Client: The target is an acetyltransferase from Idiomarinaceae, and the binder is a minibinder of 63 residues.
Target sequence: MNIRFAKAADMPALTALEYQHYEAEGYPSAFLFQAYRQWPRMFWVAQTNREICGYVLAAPGEAKNEAWIMSALIGADYRGQGVGSILLQHALEELVSQGFKSIQLSVAPENTNALKLYEKLGFVIAERKDNYLGIGEHRVIMCFNASFSTCSNNA
Starting binder: MKRYETQEELKAAMAAALDRADRLYRRGEVTEEQKEEIERRIVIAFLRGNNGNREVDWDAGFN

Predicted complex (target, then binder):
């Protein structure tokens, strides 16, 4: 398995992967192409032979030196094989090397497998938000702190 | 190289390494830019040790 920056030629396969997992709620092709043009060095794919196993897309956040993981998706045929851990590890190392001090993501609180994976990678829960992405769309915000300071502390 | 049994032990060791980098900066032994590069190397070392067998060389970040 090889981890590399995404290429424009990958976008159809990534769009198909999004649709396979999320159907109509997945990122549309236009978004993926735009993200590739804006953040080409924050967009990674995992590949074996000629097949895309998964991808991670990150982008700069609102705060200085903050990045958000916008999507982390592994193809159904490659789940449970450690691909997500390897791909996310690579993305985190790259983001830290680029100078990001805080890497954040949101995850559904019932997605216990993803929560465990992120905690194992060194993310900590920073905040819980009800209805974050709309009514009934609750999220846990997790942060990896590369500056050895608390990512978020809602008193 | 040191080996750690838990993520918490590894995090504590990373904190000590980051504190060492901060002390070098406060003593004027490294610049702010040099301190930041050492810090990035320490965090990457944590990521690699945390994902592997928890064996880490903290001193490599200071070279």
């Amino acid at each position: 398995m090889n981890i590399r920056f995404a290429k424009a030629a990958d976008m159809p396969a990534l769009t198909a992967l999004e649709y396979q997992h999320y159907e109509a709620e997945g990122y549309p092709s236009a978004f993926l192409f735009q993200a590739y043009r804006q953040w080409p060095r924050m967009f990674w794919v995992a590949q074996t032979n000629r097949e895309i196993c998964g991808y991670v897309l990150a982008a700069p956040g609102e705060a200085k030196n903050e990045a958000w993981i916008m999507s982390a998706l592994i193809g159904a045929d490659y789940r449970g094989q450690g691909v997500g851990s390897i791909l996310l590890q690579h993305a985190l190392e790259e983001l830290v090397s680029q100078g990001f001090k805080s890497i954040q993501l949101s995850v559904a609180p019932e997605n216990t497998n993803a929560l465990k994976l992120y905690e194992k990678l060194g993310f900590v829960i920073a905040e819980r938000k009800d209805n974050y992405l709309g009514i009934g769309e609750h999220r846990v915000i997790m942060c990896f702190n590369a500056s050895f300071s608390t990512c978020s502390n809602n008193a | 190289m040191k080996r750690y049994e838990t993520q918490e032990e590894l995090k504590a060791a990373m904190a000590a390494a980051l504190d060492r980098a901060d002390r070098l900066y406060r003593r004027g032994e490294v610049t702010e830019e040099q301190k930041e590069e050492i810090e990035r190397r320490i965090v990457i070392a944590f990521l690699r040790g945390n994902n592997g067998n928890r064996e880490v060389d903290w001193d490599a970040g200071f070279n």
All structures and all binding outcomes discussed here are computed predictions; none has been measured.

Client: Start with R40D, which swaps a positive side chain for a negative one in helix 2. Would this variant be predicted to bind the target better or worse than the baseline, here the starting design?

Consultant: Worse than the baseline, by prediction, so Arg40 stays. The contacts can't say why, because neither the starting design nor the variant settles into a docked arrangement the model trusts. The change reverses the charge at position 40, which may matter, but no modelled contact shows how.

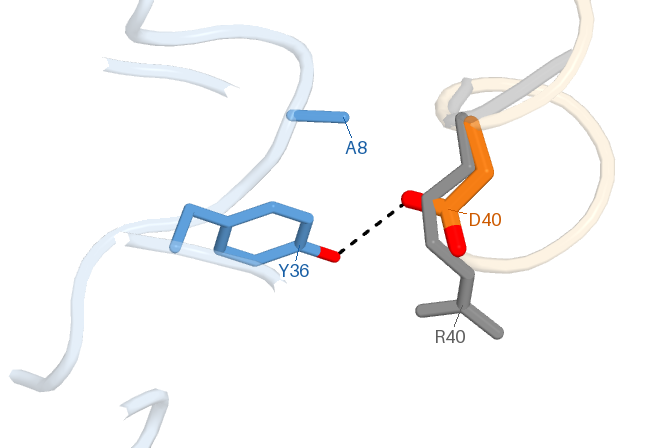
Close-up of R40D, with the old side chain in gray, the new one in orange and the target's Ala8 and Tyr36 in blue, the old binder being laid onto the new pose. In every panel, a dashed line is a polar contact in that particular model; the description keeps to bonds found in a majority of the models.

Client: Next, I42V/N51S, both in helix 2. One trims a greasy side chain slightly; the other replaces an amide with a small hydroxyl. Tell me whether the pair leaves the binder binding better or worse than the baseline.

Consultant: Far better, according to the prediction, and both changes are carried forward. The model now has a docked pose it trusts, which the baseline lacked. Yet the new residues do little in it: Val42 has no lasting contact with the target, and Ser51 only grazes the target's Gln89. The smaller side chains may simply fit more easily, but the two changes arrived together, so neither can be credited alone.

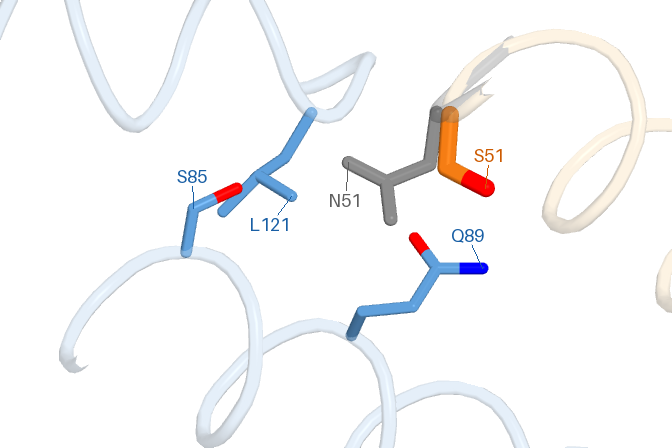
Close-up of N51S, with the target's Ser85, Gln89 and Leu121.

Client: Now M14G in helix 1, which removes a long, flexible side chain altogether. Is it likely to be harmful to binding?

Consultant: No, it's predicted to be beneficial, and Gly14 joins the baseline. Met14 made only slight contact with the target's Asn145, and Gly14 makes equally slight contact with Phe148. The larger difference is around it: the binder's Lys11, Val43 and Phe46 now pack against Phe148, while Asp19 no longer does. A plausible reading is that losing the bulk of methionine lets those neighbors use the target's aromatic ring.

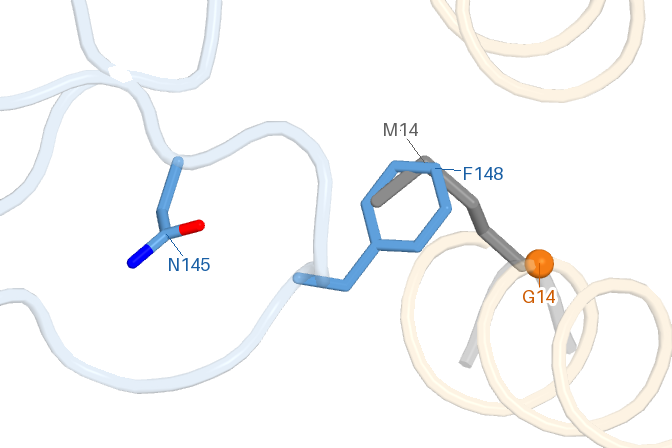
Close-up of M14G, with the target's Asn145 and Phe148.

Client: F46L/L47F comes next, exchanging the order of two neighboring hydrophobic residues in helix 2. Does the variant gain or lose predicted affinity compared with the baseline?

Consultant: It loses affinity, and the predicted loss is large, so the baseline stands. There, Phe46 packs on the target's Phe144 and Phe148, while Leu47 sits against Leu92, Glu93 and Phe144 and its backbone hydrogen-bonds to Gln89. In the variant, no trustworthy pose remains. The overall greasiness is unchanged, so side-chain size and shape at each position probably matter, though the pair doesn't show which position matters more.

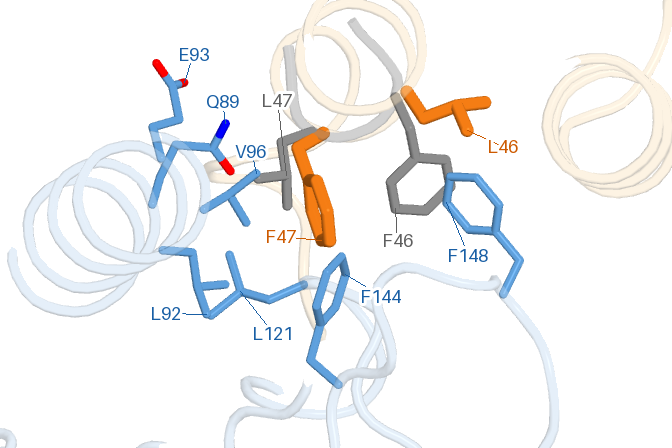
Close-up of L47F and F46L, with the target's Gln89, Leu92, Glu93, Val96, Leu121, Phe144 and Phe148, the variant being laid onto the earlier design's pose.

Client: What about A15Y/L47T? The first puts a large aromatic in helix 1 in place of a methyl group; the second makes position 47 smaller and more polar. How would they change the binder's engagement with the target?

Consultant: They're predicted to weaken it greatly, and neither is kept. In the baseline, Ala15 packs on the target's Phe148, and Leu47 has the contacts just described. The model finds no dependable pose for the variant. Tyrosine may be too bulky where alanine fits, and threonine offers less greasy surface than leucine, but the two effects can't be separated.

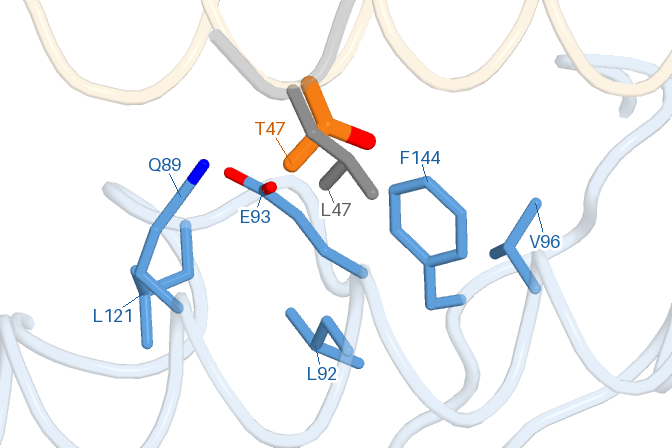
Close-up of L47T, with the target's Gln89, Leu92, Glu93, Val96, Leu121 and Phe144, the variant being laid onto the earlier design's pose.

Client: Assume R40K/N50D were introduced, both in helix 2. The first keeps the positive charge; the second turns a neutral amide into an acid. Is binding to the target predicted to drop?

Consultant: Yes, and by a wide margin, so the baseline is unchanged. In it, Arg40 packs on the target's Val96 and Ser97, and the Asn50 side chain hydrogen-bonds to the backbone of Lys120. Both contacts go when the docked pose is lost. The new negative charge may suit position 50 poorly, but lysine's different shape at position 40 could also contribute.

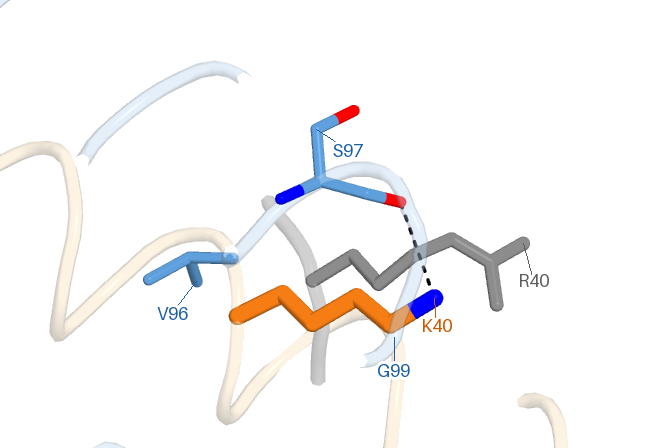
Close-up of R40K, with the target's Val96, Ser97 and Gly99.

Client: N50D also appears in V43A/N50D, this time beside a change that shortens a hydrophobic side chain in helix 2. Would this variant be predicted to bind better or worse than the baseline?

Consultant: Far worse, on the prediction, and neither change is adopted. Val43 packs on the target's Val96, Phe144, Ala146 and Phe148, and alanine has less surface to offer that greasy group. Asn50 again loses its hydrogen bond to the Lys120 backbone, along with the pose itself. N50D has now been present in two steep predicted losses, which makes it suspect, but it had a partner both times.

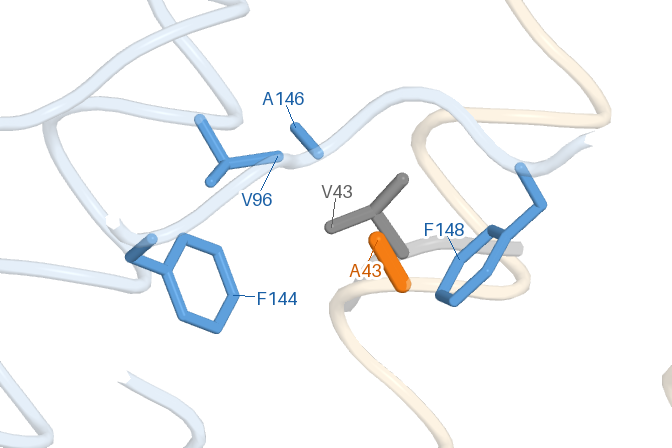
Close-up of V43A, with the target's Val96, Phe144, Ala146 and Phe148.

Client: V42P places a proline within helix 2. Tell me whether it leaves the binder binding the target better or worse than the baseline.

Consultant: Much worse, the model predicts, so Val42 remains. That valine touches the target's Phe148 only lightly, so the lost contact is too small to account for the result. Proline commonly disrupts helices, and helix 2 carries many of the interface residues. Disturbing the helix is therefore the likelier cause, and the variant has no reliable pose.

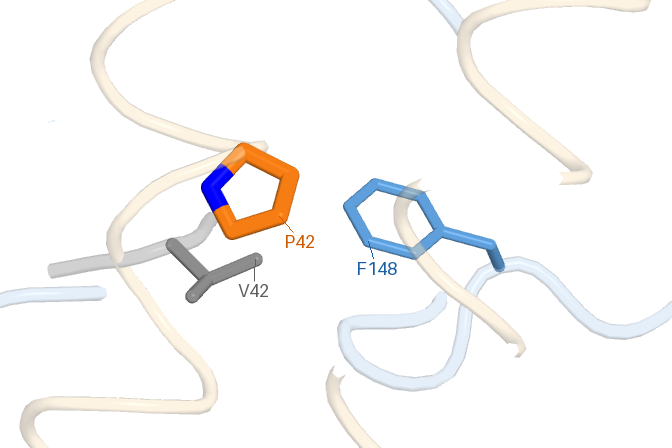
Close-up of V42P, with the target's Phe148, the variant being laid onto the earlier design's pose.

Client: R3T removes a positive charge from the loop near the start of the binder. Is it likely to be harmful to binding?

Consultant: No, it's likely neutral: the prediction is about level with the baseline, which keeps Arg3. Neither arginine nor threonine holds a lasting contact with the target here. That fits a position outside the interface, where even a change of charge has little to act on.

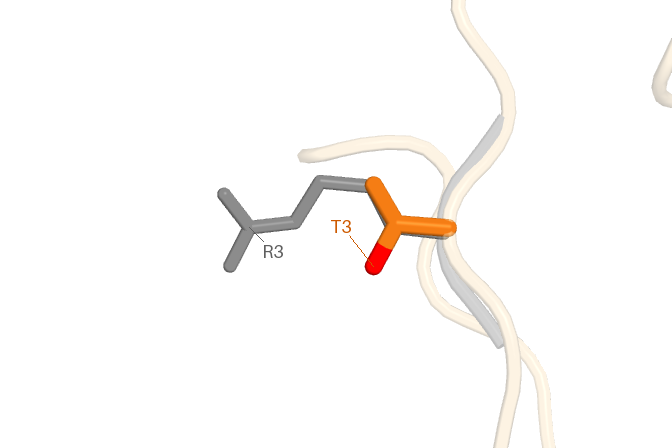
Close-up of R3T, with no target residue close enough to be drawn.

Client: A15Q/F46Y lengthens a small side chain in helix 1 and adds a hydroxyl to an aromatic ring in helix 2. Does it gain or lose predicted affinity compared with the baseline?

Consultant: It loses a great deal of affinity in the prediction, and the baseline stays. Most contacts survive: Gln15 still packs on the target's Phe148, and Tyr46 on Phe144 and Phe148, as their predecessors did. What disappears is the packing of the binder's Lys11 on Phe148. Added polarity may suit this greasy region poorly, but the contacts only partly explain so large a drop, and the two changes aren't separated.

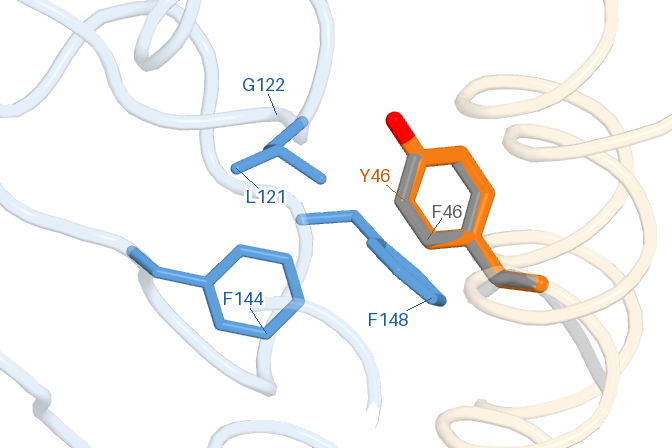
Close-up of F46Y, with the target's Leu121, Gly122, Phe144 and Phe148.

Client: R48S, in helix 2, replaces a long positive side chain with a short neutral one. How would it change the binder's engagement with the target?

Consultant: It's predicted to weaken engagement severely, so Arg48 is retained. In the baseline, Arg48 packs on the target's Glu93 and forms a salt bridge with it. Serine has no charge to pair with that acid, and the confident pose disappears. As this is a single change, the loss can be assigned to position 48.

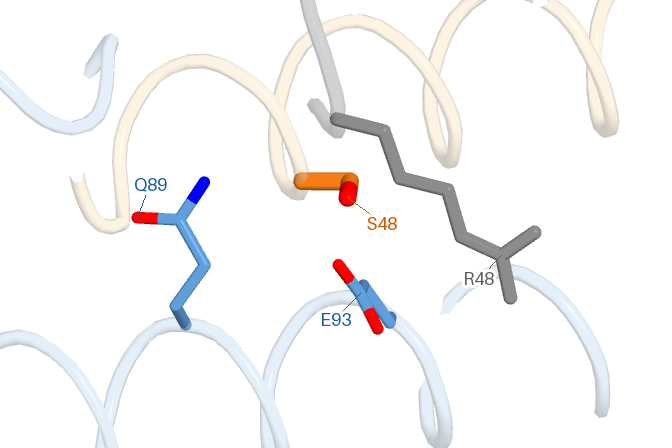
Close-up of R48S, with the target's Gln89 and Glu93.

Client: Assume L18H/S51D were introduced. Helix 1 swaps a greasy side chain for a polar ring, and helix 2 swaps a small hydroxyl for an acid. Is binding to the target predicted to drop?

Consultant: Yes, heavily, and both changes are left out. Leu18 packs on the target's Ser147 and Phe148 in the baseline, whereas Ser51 makes only light contact with Gln89. Neither replacement has a dependable contact. Losing leucine's hydrophobic surface beside Phe148 is a reasonable suspect, although the acid at position 51 may also do harm.

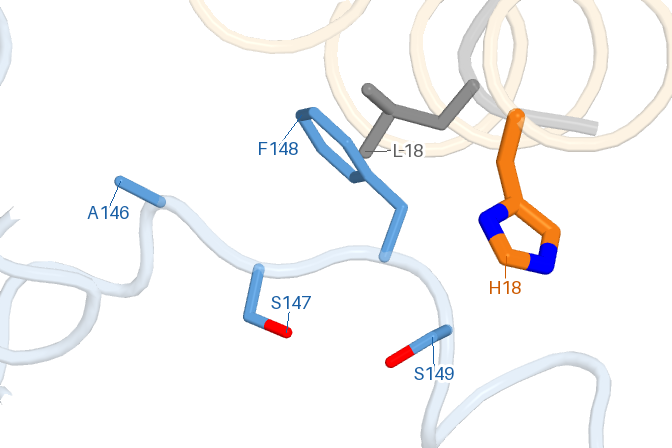
Close-up of L18H, with the target's Ala146, Ser147, Phe148 and Ser149.

Client: G14K/W58F puts a long charged side chain at position 14 in helix 1 and a smaller aromatic in helix 3. Would the variant be predicted to bind better or worse than the baseline?

Consultant: Far worse, in the model's prediction, so Gly14 and Trp58 stay. Lys14 does gain a hydrogen bond to the backbone of the target's Asn145, and Asp19 and Asp22 now pack on Phe148. But Lys11 leaves Phe148 and the Gly122 backbone to hydrogen-bond with the Glu119 backbone, where Gln7 loses its own bond. Position 58 has no steady contact either way. The bulk of Lys14 may force this rearrangement, though W58F can't be excluded.

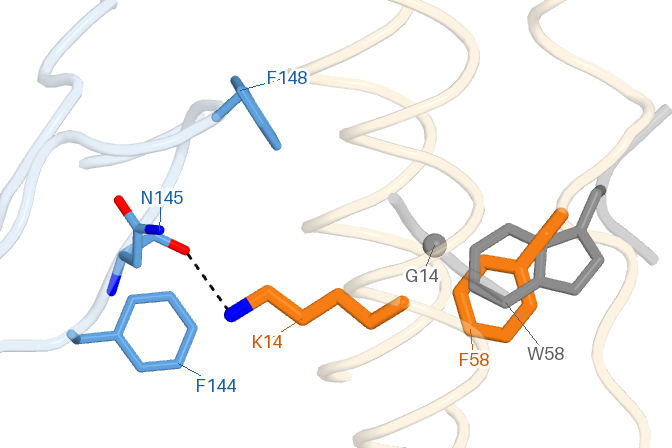
Close-up of G14K and W58F, with the target's Phe144, Asn145 and Phe148.

Client: K11Q, in helix 1, keeps a polar side chain but shortens it and removes the charge. Tell me whether it leaves the binder binding better or worse than the baseline.

Consultant: Much worse, by prediction, and Lys11 is kept. Lysine hydrogen-bonds to the backbone of the target's Gly122 and packs on Gly122 and Phe148. Glutamine manages only slight contact with those two residues, without the hydrogen bond. Its shorter reach is a likely reason, since polarity alone doesn't preserve the interaction.

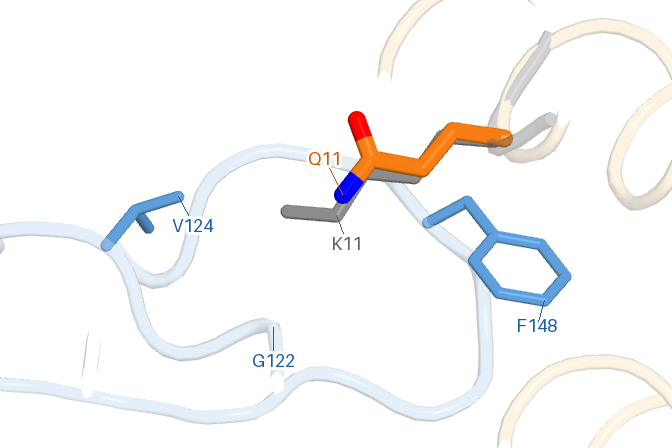
Close-up of K11Q, with the target's Gly122, Val124 and Phe148.

Client: K35R/R54G trades one positive side chain for another in helix 2 and strips a loop residue down to glycine. Is the pair likely to be harmful to binding?

Consultant: No, it's likely beneficial: the variant is predicted to be better and becomes the baseline. Nothing at the interface explains this, because neither position holds a steady contact with the target before or after. Any benefit would have to be indirect, and it belongs to the pair rather than to either change.

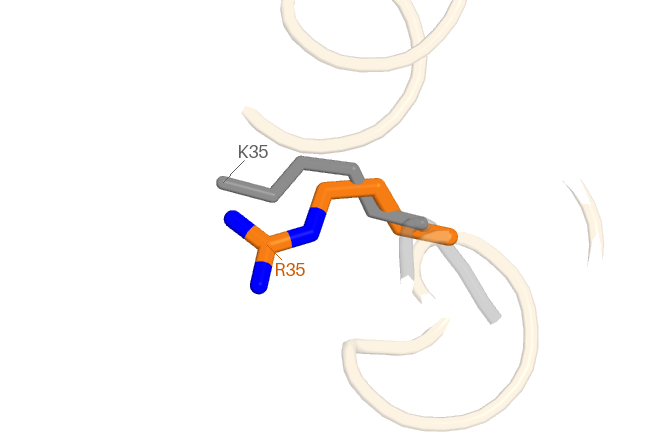
Close-up of K35R, with no target residue close enough to be drawn.

Client: E36D/S51A, both in helix 2, shortens an acid and removes a hydroxyl. Does the variant gain or lose predicted affinity compared with the baseline?

Consultant: It gains affinity in the prediction, and both changes are carried forward. Position 36 has no steady contact with the target as glutamate or as aspartate. Ser51 packs on the target's Gln89 in the baseline, and Ala51 does the same. The contacts therefore don't account for the gain; they show only that position 51 doesn't need the hydroxyl to keep its place against Gln89.

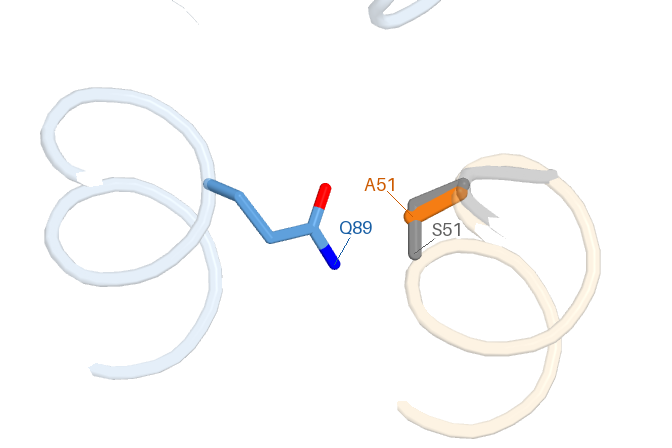
Close-up of S51A, with the target's Gln89.

Client: K11D/L47H reverses the charge at position 11 and puts a polar ring at position 47. How would it change the binder's engagement with the target?

Consultant: It's predicted to weaken engagement drastically, so the baseline holds. Lys11 loses its hydrogen bond to the Gly122 backbone and its packing on Gly122 and Phe148. Leu47 loses its packing on the target's Leu92, Glu93 and Phe144 and its backbone bond to Gln89. No trustworthy pose remains. Aspartate is short and oppositely charged, and histidine is more polar than leucine, so either change could be responsible.

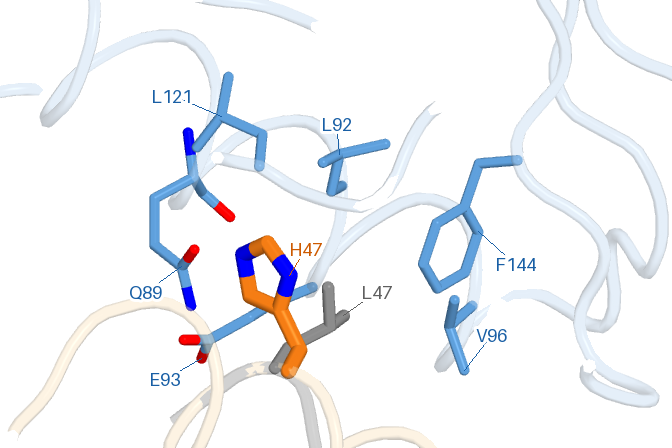
Close-up of L47H, with the target's Gln89, Leu92, Glu93, Val96, Leu121 and Phe144, the variant being laid onto the earlier design's pose.

Client: Assume K11V were introduced, giving helix 1 a short, greasy side chain at that position. Is binding to the target predicted to drop?

Consultant: Yes, very sharply, and Lys11 stays. Valine can't make a side-chain hydrogen bond to the Gly122 backbone, and the model no longer finds a confident pose. Along with K11Q, this suggests that neither polarity nor greasiness is enough by itself; lysine's long side chain supplies both.

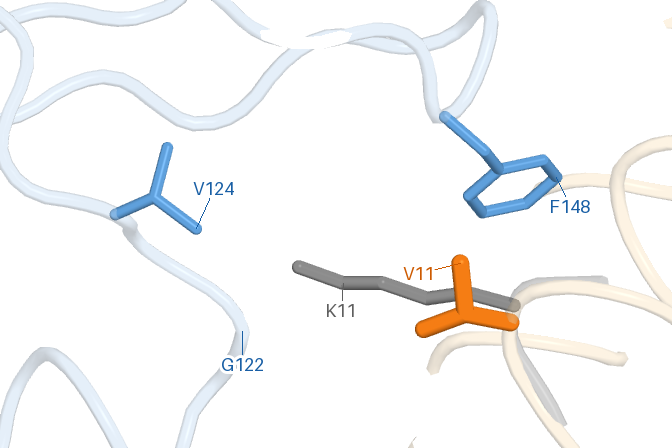
Close-up of K11V, with the target's Gly122, Val124 and Phe148, the variant being laid onto the earlier design's pose.

Client: Which design is the overall best, then?

Consultant: The E36D/S51A variant, which also carries V42, G14, R35 and G54. It's predicted to bind far better than the starting design, with a confident modelled interface.
Final design: MKRYETQEELKAAGAAALDRADRLYRRGEVTEEQRDEIERRVVIAFLRGNAGNGEVDWDAGFN

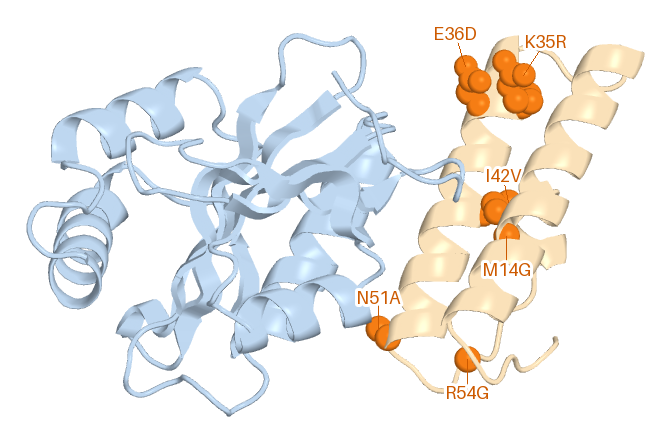
The whole final complex, with the target in pale blue, the binder in pale orange and the side chains that differ from the start shown as orange spheres.

Client: What does this target want from a binder?

Consultant: The predictions favor two helices sharing the work. In helix 1, position 11 needs lysine, which reaches the Gly122 backbone and packs on Phe148; glutamine and valine each fail there alone. Position 14 favors glycine over methionine. Position 15 seems to want something small, and position 18 something greasy against Phe148, though both were tested only in pairs.

In helix 2, position 48 needs a positive charge facing the target's Glu93. Phe46, Leu47 and Val43 cover the hydrophobic patch around Phe144, and the predictions favor keeping all three, with the caution that every change to them came with another. The same caution applies to Asn50, which bonds to the Lys120 backbone. Arg40 packs on Val96 and Ser97; aspartate was predicted worse there, but before any trusted pose existed. A small residue suits position 51, beside Gln89. Glu39, which pairs with Lys101, Ile44, on Val96 and Ser97, and Gln7, on the backbone of Glu119 and Lys120, also contribute contacts but were never varied.

What to avoid is proline within helix 2, loss of the charge at position 48, and any shortening of Lys11. Polar or bulky replacements in the greasy contacts look risky too. Away from the interface there's more freedom: R3T is predicted to be neutral, and two paired changes involving positions without steady contacts came with gains the contacts can't explain.